Mutations of a minibinder against an Acidimicrobiia NUDIX domain-containing protein

The binder covered a surface of an Acidimicrobiia NUDIX domain-containing protein made up of several strands, the start of a helix and nearby loops, including the N-terminus. Nothing was assayed: all structures and effects on binding were model predictions.

Target sequence: MPEPCVGAVLLWDGALLLVKRGQEPGIGQWSLPGGRLEPQEAWQDGVEREVQEETGLKVNCGEFVGWVERSVAGHRYLIADFFVTTEDPSGATPGDDAGDLTFVDPEQIKSLELTAGLEEFLFQHSVLTP

Starting binder, 78 residues: MSVDFVMSSYKAADKVLRTIFKYQKKGVPVYFLYDREEGENGEPIYLINLYLVTPEKNYKKQKKKFKKAVKEIEKKLQ

A model of the two together, with the target as the first chain:
């Protein structure tokens, strides 16, 4: 049974919020803010909580983007990603679990080392366009 | 109360998950378990168990909303 996880797609002036993983698996790679749901947590609440924990930003959960199943180190994860909005991104700072954060323009995203499958997901769901 | 859905494609499973998240966003206390198995010919089999968790005093009202979600899913899977 895959473990439920959330991710957040925050676009500010066209730039995508990414966090650099500070812990394994994938340390040093960039991903969407996110993480595991807590017991009985609504998925929408979980995405808002994870963004606040990892970046300090207060966000509101918007529309569902899409989902993916991943296997990492023998563990299976069901990841559901949601658009989020914020009123003010200027206070963003990496939380204890993240090594860094950035807002990246879509044309420059290929210069970052992303976690496996993230770029394809972003194109599949039109977060990135050719 | 719970209902099982079995789907043979990513697109069908996507319709189910999108409907579940729609009802969750409205505050309906629906939950799900998800799994994916491989059939005898290597084909994907998606399994979603949808269930309701709510205090007994709310059960009658939330059960109606849960059943509405189930019917919407069933229509989309036709």
């Amino acid at each position: 049974m895959p473990e439920p996880c959330v991710g957040a797609v925050l676009l500010w002036d066209g730039a995508l919020l990414l966090v650099k993983r500070g812990q394994e698996p994938g340390i040093g790679q960039w991903s969407l803010p996110g993480g595991r749901l807590e017991p009985q947590e609504a998925w929408q609440d979980g995405v808002e909580r994870e963004v606040q924990e990892e970046t300090g930003l207060k966000v509101n959960c918007g529309e569902f983007v899409g989902w993916v199943e991943r296997s990492v180190a023998g563990h299976r994860y069901l990841i559901a990603d949601f658009f989020v909005t914020t009123e003010d991104p200027s206070g963003a700072t990496p939380g204890d679990d993240a090594g860094d954060l950035t807002f990246v323009d879509p044309e420059q995203i290929k210069s970052l080392e992303l976690t496996a499958g993230l770029e394809e997901f972003l194109f599949q769901h039109s977060v990135l366009t050719p | 109360m719970s209902v099982d859905f079995v789907m043979s494609s990513y697109k069908a499973a996507d319709k189910v998950l999108r409907t579940i998240f729609k009802y969750q966003k409205k505050g309906v206390p629906v939950y799900f378990l998800y799994d994916r198995e491989e059939g005898e010919n290597g084909e994907p089999i998606y399994l979603i168990n949808l269930y309701l968790v709510t205090p007994e005093k709310n059960y009658k009202k939330q059960k109606k909303k849960f059943k509405k979600a189930v019917k919407e899913i069933e229509k989309k899977l036709q």

The binder's first helix lay across target W43, F64 and W67, while its second strand reached toward target M1, P2, E69, R76 and L78. Each round tested one binder mutation against the parent, the best design up to that point.

In round 1, the predicted binding outlook for Y34W was negative. On the second strand, Y34 had rested against target P2, W67 and L78 and hydrogen-bonded to E69. Tryptophan touched the same residues without the hydrogen bond, and its larger ring may have fitted less well. The parent was kept.

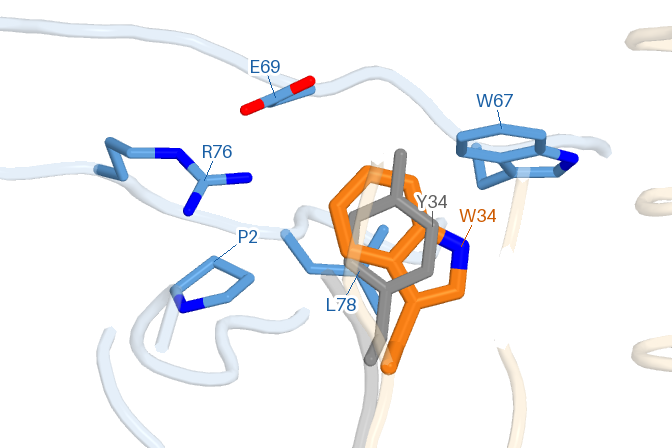
Y34W beside target P2, W67, E69, R76 and L78, with the old side chain gray, the new one orange and target residues blue. Only one of the repeated predictions is pictured each time, with dashes for its possible hydrogen bonds; the description keeps to bonds found in a majority of the models.

Round 2 modified the binder through F32V, and predicted affinity fell. The second-strand phenylalanine had lain against target W43 and L78, whereas valine only grazed W43. The shorter side chain probably left this hydrophobic patch underfilled, and the mutation was dropped.

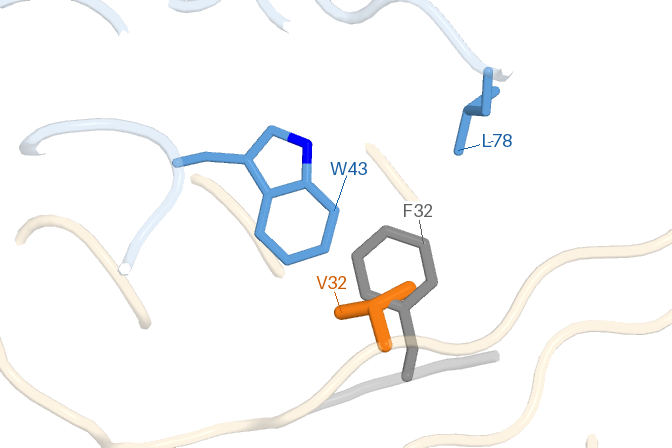
F32V with target W43 and L78.

Introduced in round 3, L17V produced a predicted loss in binding and was discarded. In the first helix, leucine had contacted target W67, and valine touched both F64 and W67. The added contact did not explain the loss, though valine's smaller volume and poorer helix propensity might.

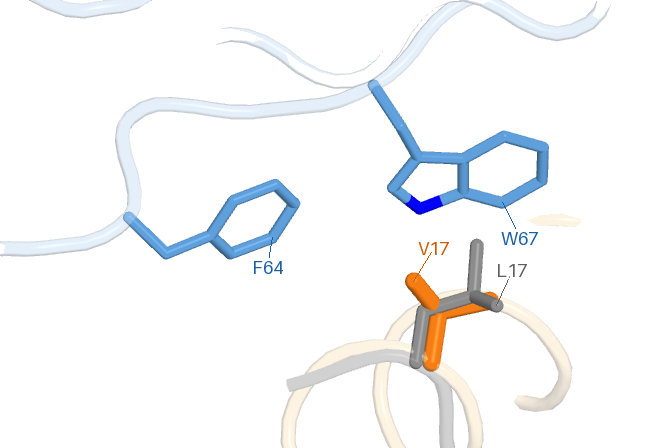
L17V with target F64 and W67.

Round 4 tested Y34F, which was modelled as on par with the parent and was not adopted. Phenylalanine preserved the contacts with target P2, W67 and L78 but could not hydrogen-bond to E69. The ring therefore appeared to matter more than the hydroxyl.

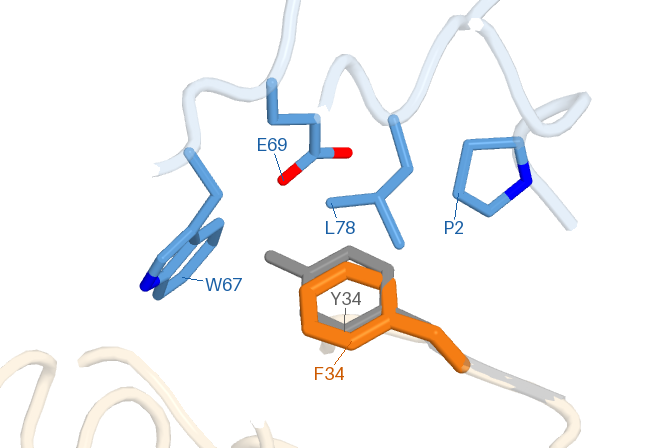
Y34F with target P2, W67, E69 and L78.

After T19I in round 5, the binder was expected to match the parent in affinity. Neither side chain made a lasting target contact from this first-helix position. Hydrogen bonds appeared from binder F21 and Y31 to target Q44 and Q40, respectively, without evident benefit, and T19 stayed.

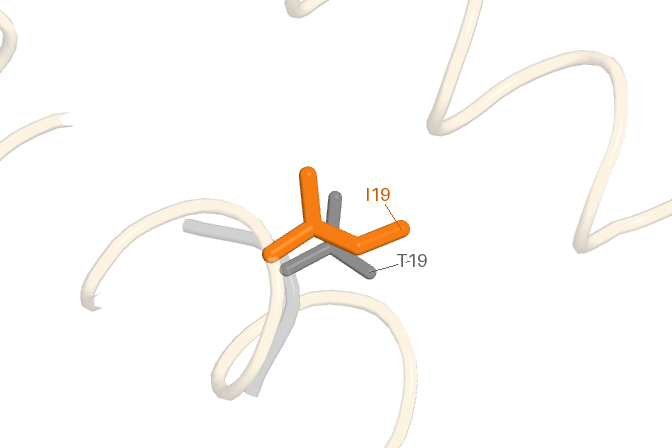
T19I, with no target residue close enough to be drawn.

For Y34M, in round 6, the predicted outlook was strongly negative. Methionine reached target W67 and L78 but not P2 or E69, and binder F32 lost touch with L78. A flexible chain was apparently a poor substitute for a flat ring, so tyrosine remained.

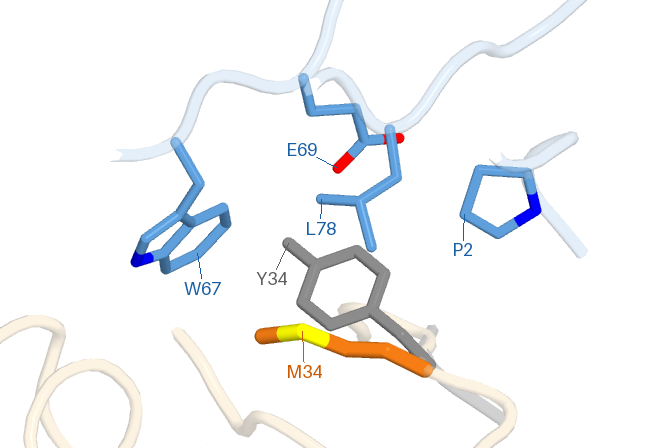
Y34M with target P2, W67, E69 and L78.

With R36P in round 7, computed affinity fell sharply. The second-strand arginine had formed a salt bridge with target E69, while proline only touched P2. Binder D35 also lost its salt bridge to target R76, and binder D14 its hydrogen bond to W67. Both the missing charge and distortion of the strand may have contributed, and the mutation was rejected.

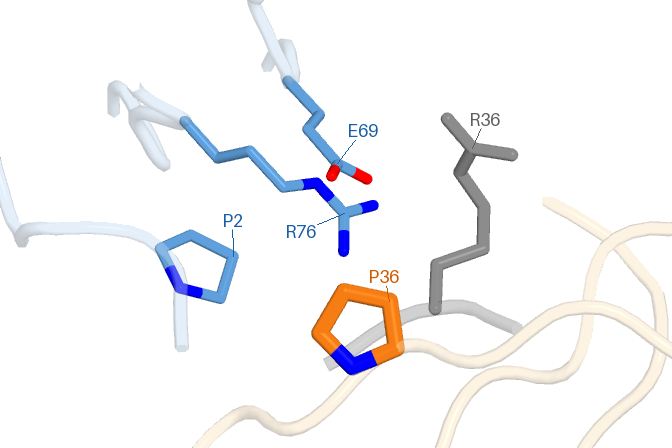
R36P with target P2, E69 and R76.

In round 8, Y10K produced a predicted gain in binding and was carried into a new parent. Like the tyrosine, this first-helix lysine lay against target W67 and hydrogen-bonded to its backbone. The contacts thus left the gain unexplained, although a positive charge might suit this acidic target.

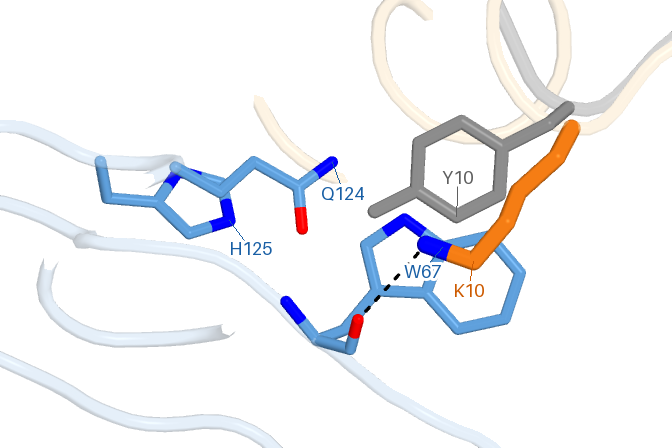
Y10K with target W67, Q124 and H125.

The round 9 variant, R18P, was modelled as far looser than the parent and was set aside. Arginine had touched target F64 and hydrogen-bonded to the backbone of F64 and V65. Proline kept the F64 contact without those bonds and probably disturbed the first helix, since binder K10 lost its hydrogen bond to target W67 and binder A13 no longer touched that residue.

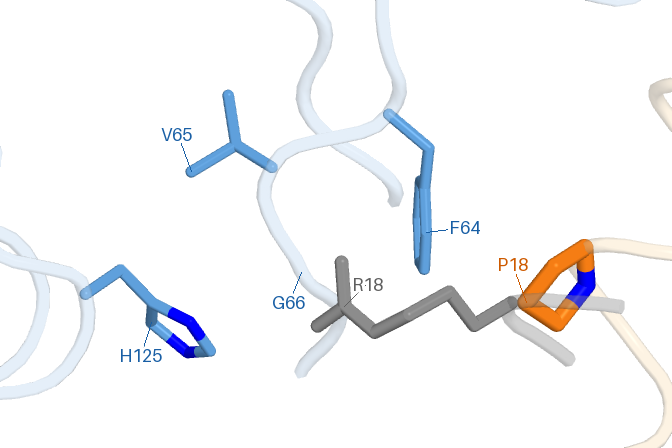
R18P with target F64, V65, G66 and H125.

After Y34H in round 10, the binder showed a large predicted loss in affinity, and the parent stood. Histidine retained the contacts with target W67 and L78 but, like methionine, missed P2 and E69. Its smaller, more polar ring seemed ill suited to this largely hydrophobic site.

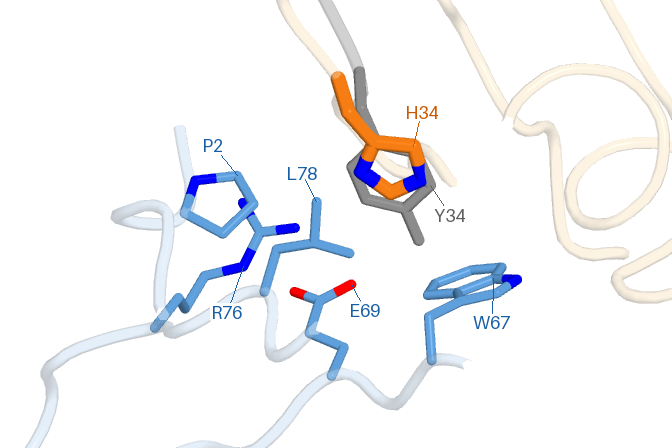
Y34H with target P2, W67, E69, R76 and L78.

In round 11, the modelled outlook for L17F was positive, and the mutation joined Y10K in the parent. Where leucine had touched only target W67, phenylalanine spanned F64, W67 and L78. Fuller occupation of this nonpolar space plausibly outweighed the loss of the hydrogen bond from binder D14 to W67.

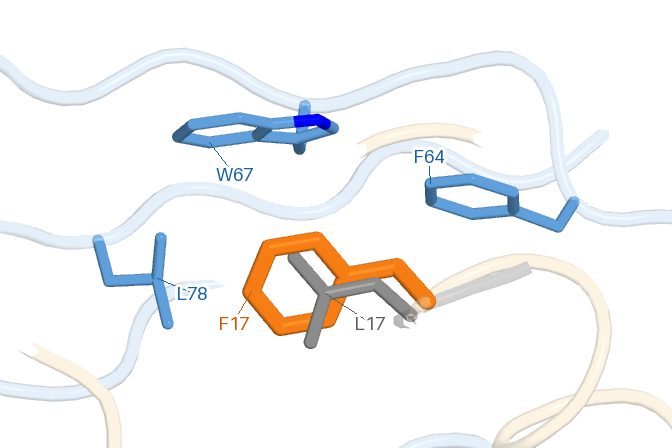
L17F with target F64, W67 and L78.

Round 12 introduced F21Y, and predicted affinity rose, so it too was carried forward. This first-helix ring stayed against target W43, F64 and F82, left A80, reached C61 and G62, and hydrogen-bonded to the G62 backbone. Binder F17 and I20 now touched target W43, and the bond from binder D14 to W67 returned, although some other contacts lapsed. The added hydroxyl, having a backbone partner, may have helped seat the helix.

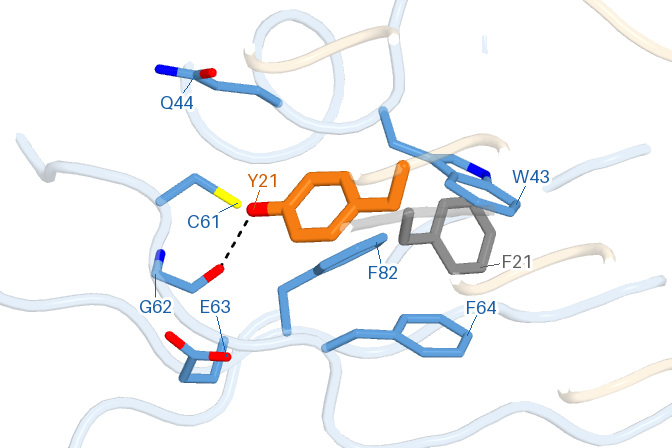
F21Y with target W43, Q44, C61, G62, E63, F64 and F82.

F17Y, in round 13, produced a large predicted loss in binding and was not kept. Tyrosine still met target W43, F64 and W67 but lost L78 and formed no hydrogen bond to the target. Unlike the hydroxyl at binder position 21, this one was probably buried without a partner.

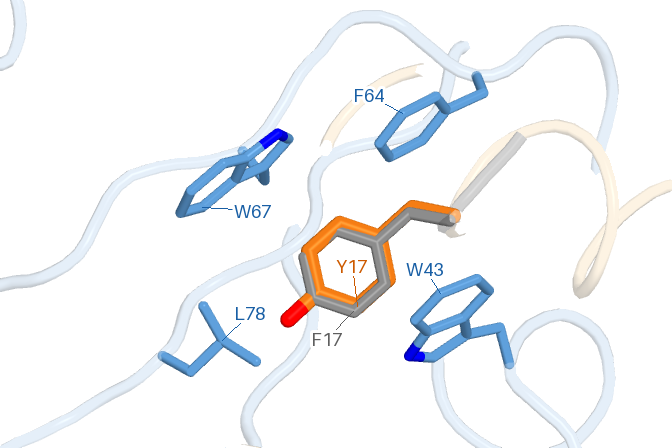
F17Y with target W43, F64, W67 and L78.

Round 14 tested L33M, which was predicted to bind about as tightly as the parent. Both leucine and methionine contacted only target M1 from the second strand. The more flexible chain found no new partner, and L33 was retained.

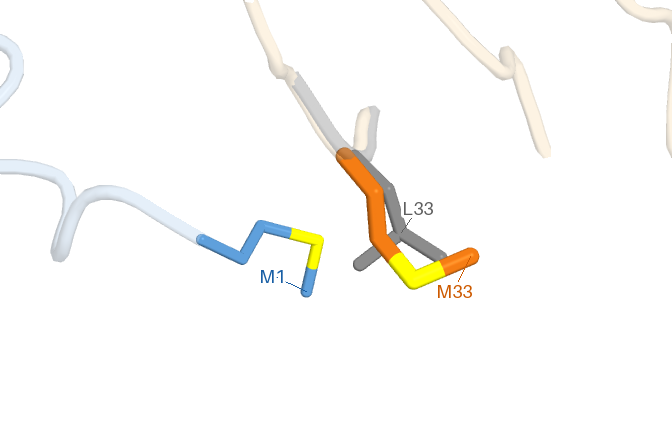
L33M with target M1.

After L33V in round 15, computed affinity was level with that of the unchanged parent. The shorter valine still reached target M1, suggesting that this peripheral position tolerated nonpolar side chains of different sizes.

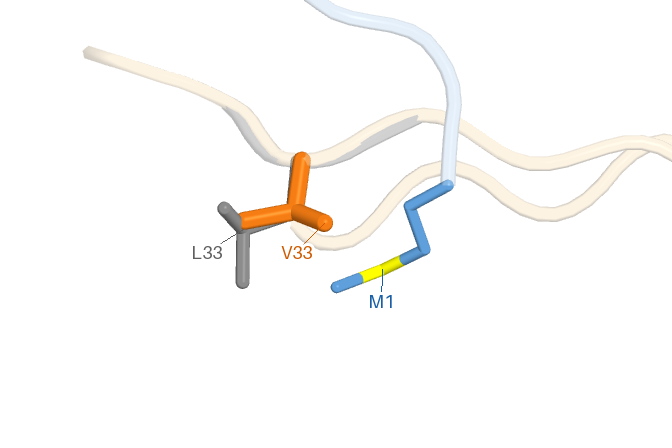
L33V with target M1.

For F17S, in round 16, the predicted outlook was strongly negative. Phenylalanine had bridged target W43, F64, W67 and L78, but with serine the binder could not be placed reliably on the target. A small polar residue presumably left the hydrophobic center of the interface empty, and F17 was kept.

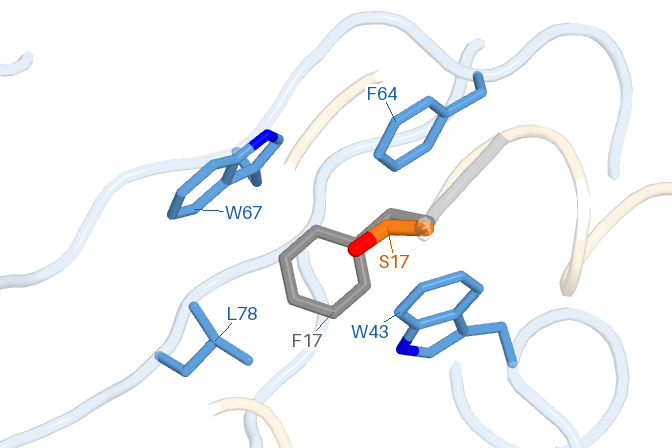
F17S laid onto the parent's pose, with target W43, F64, W67 and L78.

With Y34R in round 17, predicted affinity dropped steeply, and the mutation was discarded. The model gave no dependable binding arrangement, so new contacts could not be assigned. Despite the nearby target E69, a flexible, charged chain seemed unable to replace the ring among P2, W67 and L78.

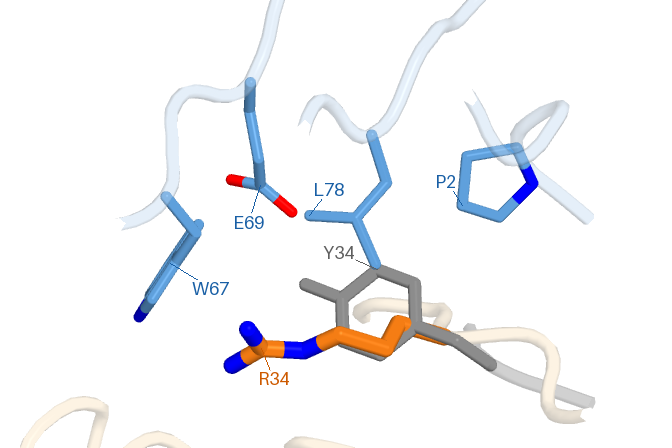
Y34R with target P2, W67, E69 and L78.

In round 18, D35N produced no net change in predicted binding and was not adopted. On the second strand, asparagine kept the contact with target M1 and exchanged the salt bridge to R76 for a hydrogen bond. A neutral polar partner appeared to be sufficient.

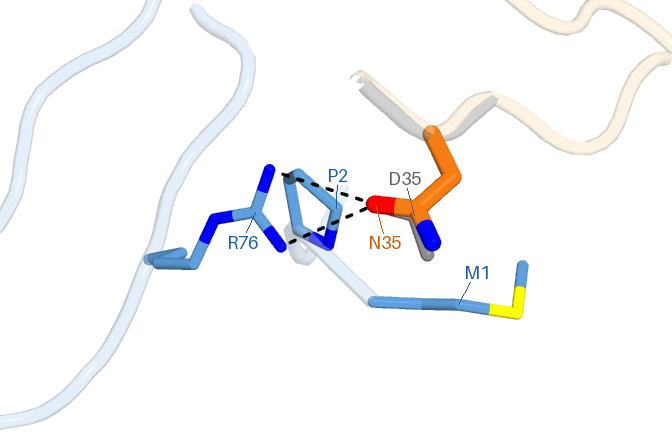
D35N with target M1, P2 and R76.

The best design overall was the round 12 parent, carrying Y10K, L17F and F21Y. It was predicted to bind far better than the starting design, with a confidently modelled interface.

Final binder: MSVDFVMSSKKAADKVFRTIYKYQKKGVPVYFLYDREEGENGEPIYLINLYLVTPEKNYKKQKKKFKKAVKEIEKKLQ

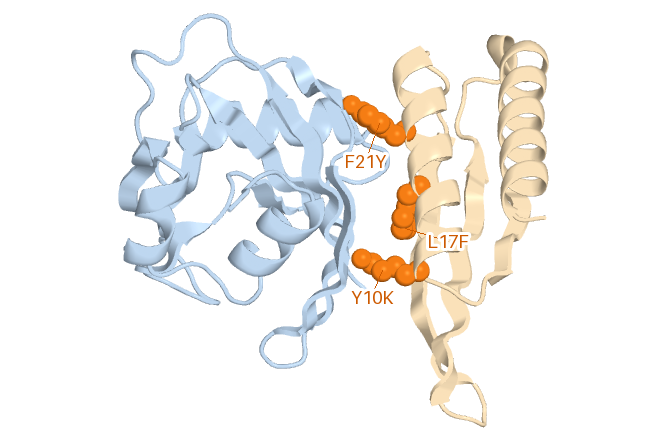
The whole final complex, with the target pale blue, the binder pale orange and side chains that differ from the start as orange spheres.

Overall, the predictions favored a binder that covered target W43, F64, W67 and L78 with well-fitted aromatic rings. Binder position 17 did best with phenylalanine, and position 32 preferred phenylalanine to valine. Position 34 called for tyrosine or phenylalanine, with the hydrogen bond to target E69 dispensable. At position 21, tyrosine was favored, probably because it could bond to the target G62 backbone.

Around this core, the predictions favored lysine at binder position 10 beside target W67, arginine at 18 against the target F64 and V65 backbone, and arginine at 36 opposite target E69, although both arginines were compared only with proline. Binder positions 19, 33 and 35 tolerated the substitutions tried. The changes to avoid were proline at 18 or 36, smaller side chains at 17 or 32, a hydroxyl at 17, and tryptophan, methionine, histidine or arginine at 34.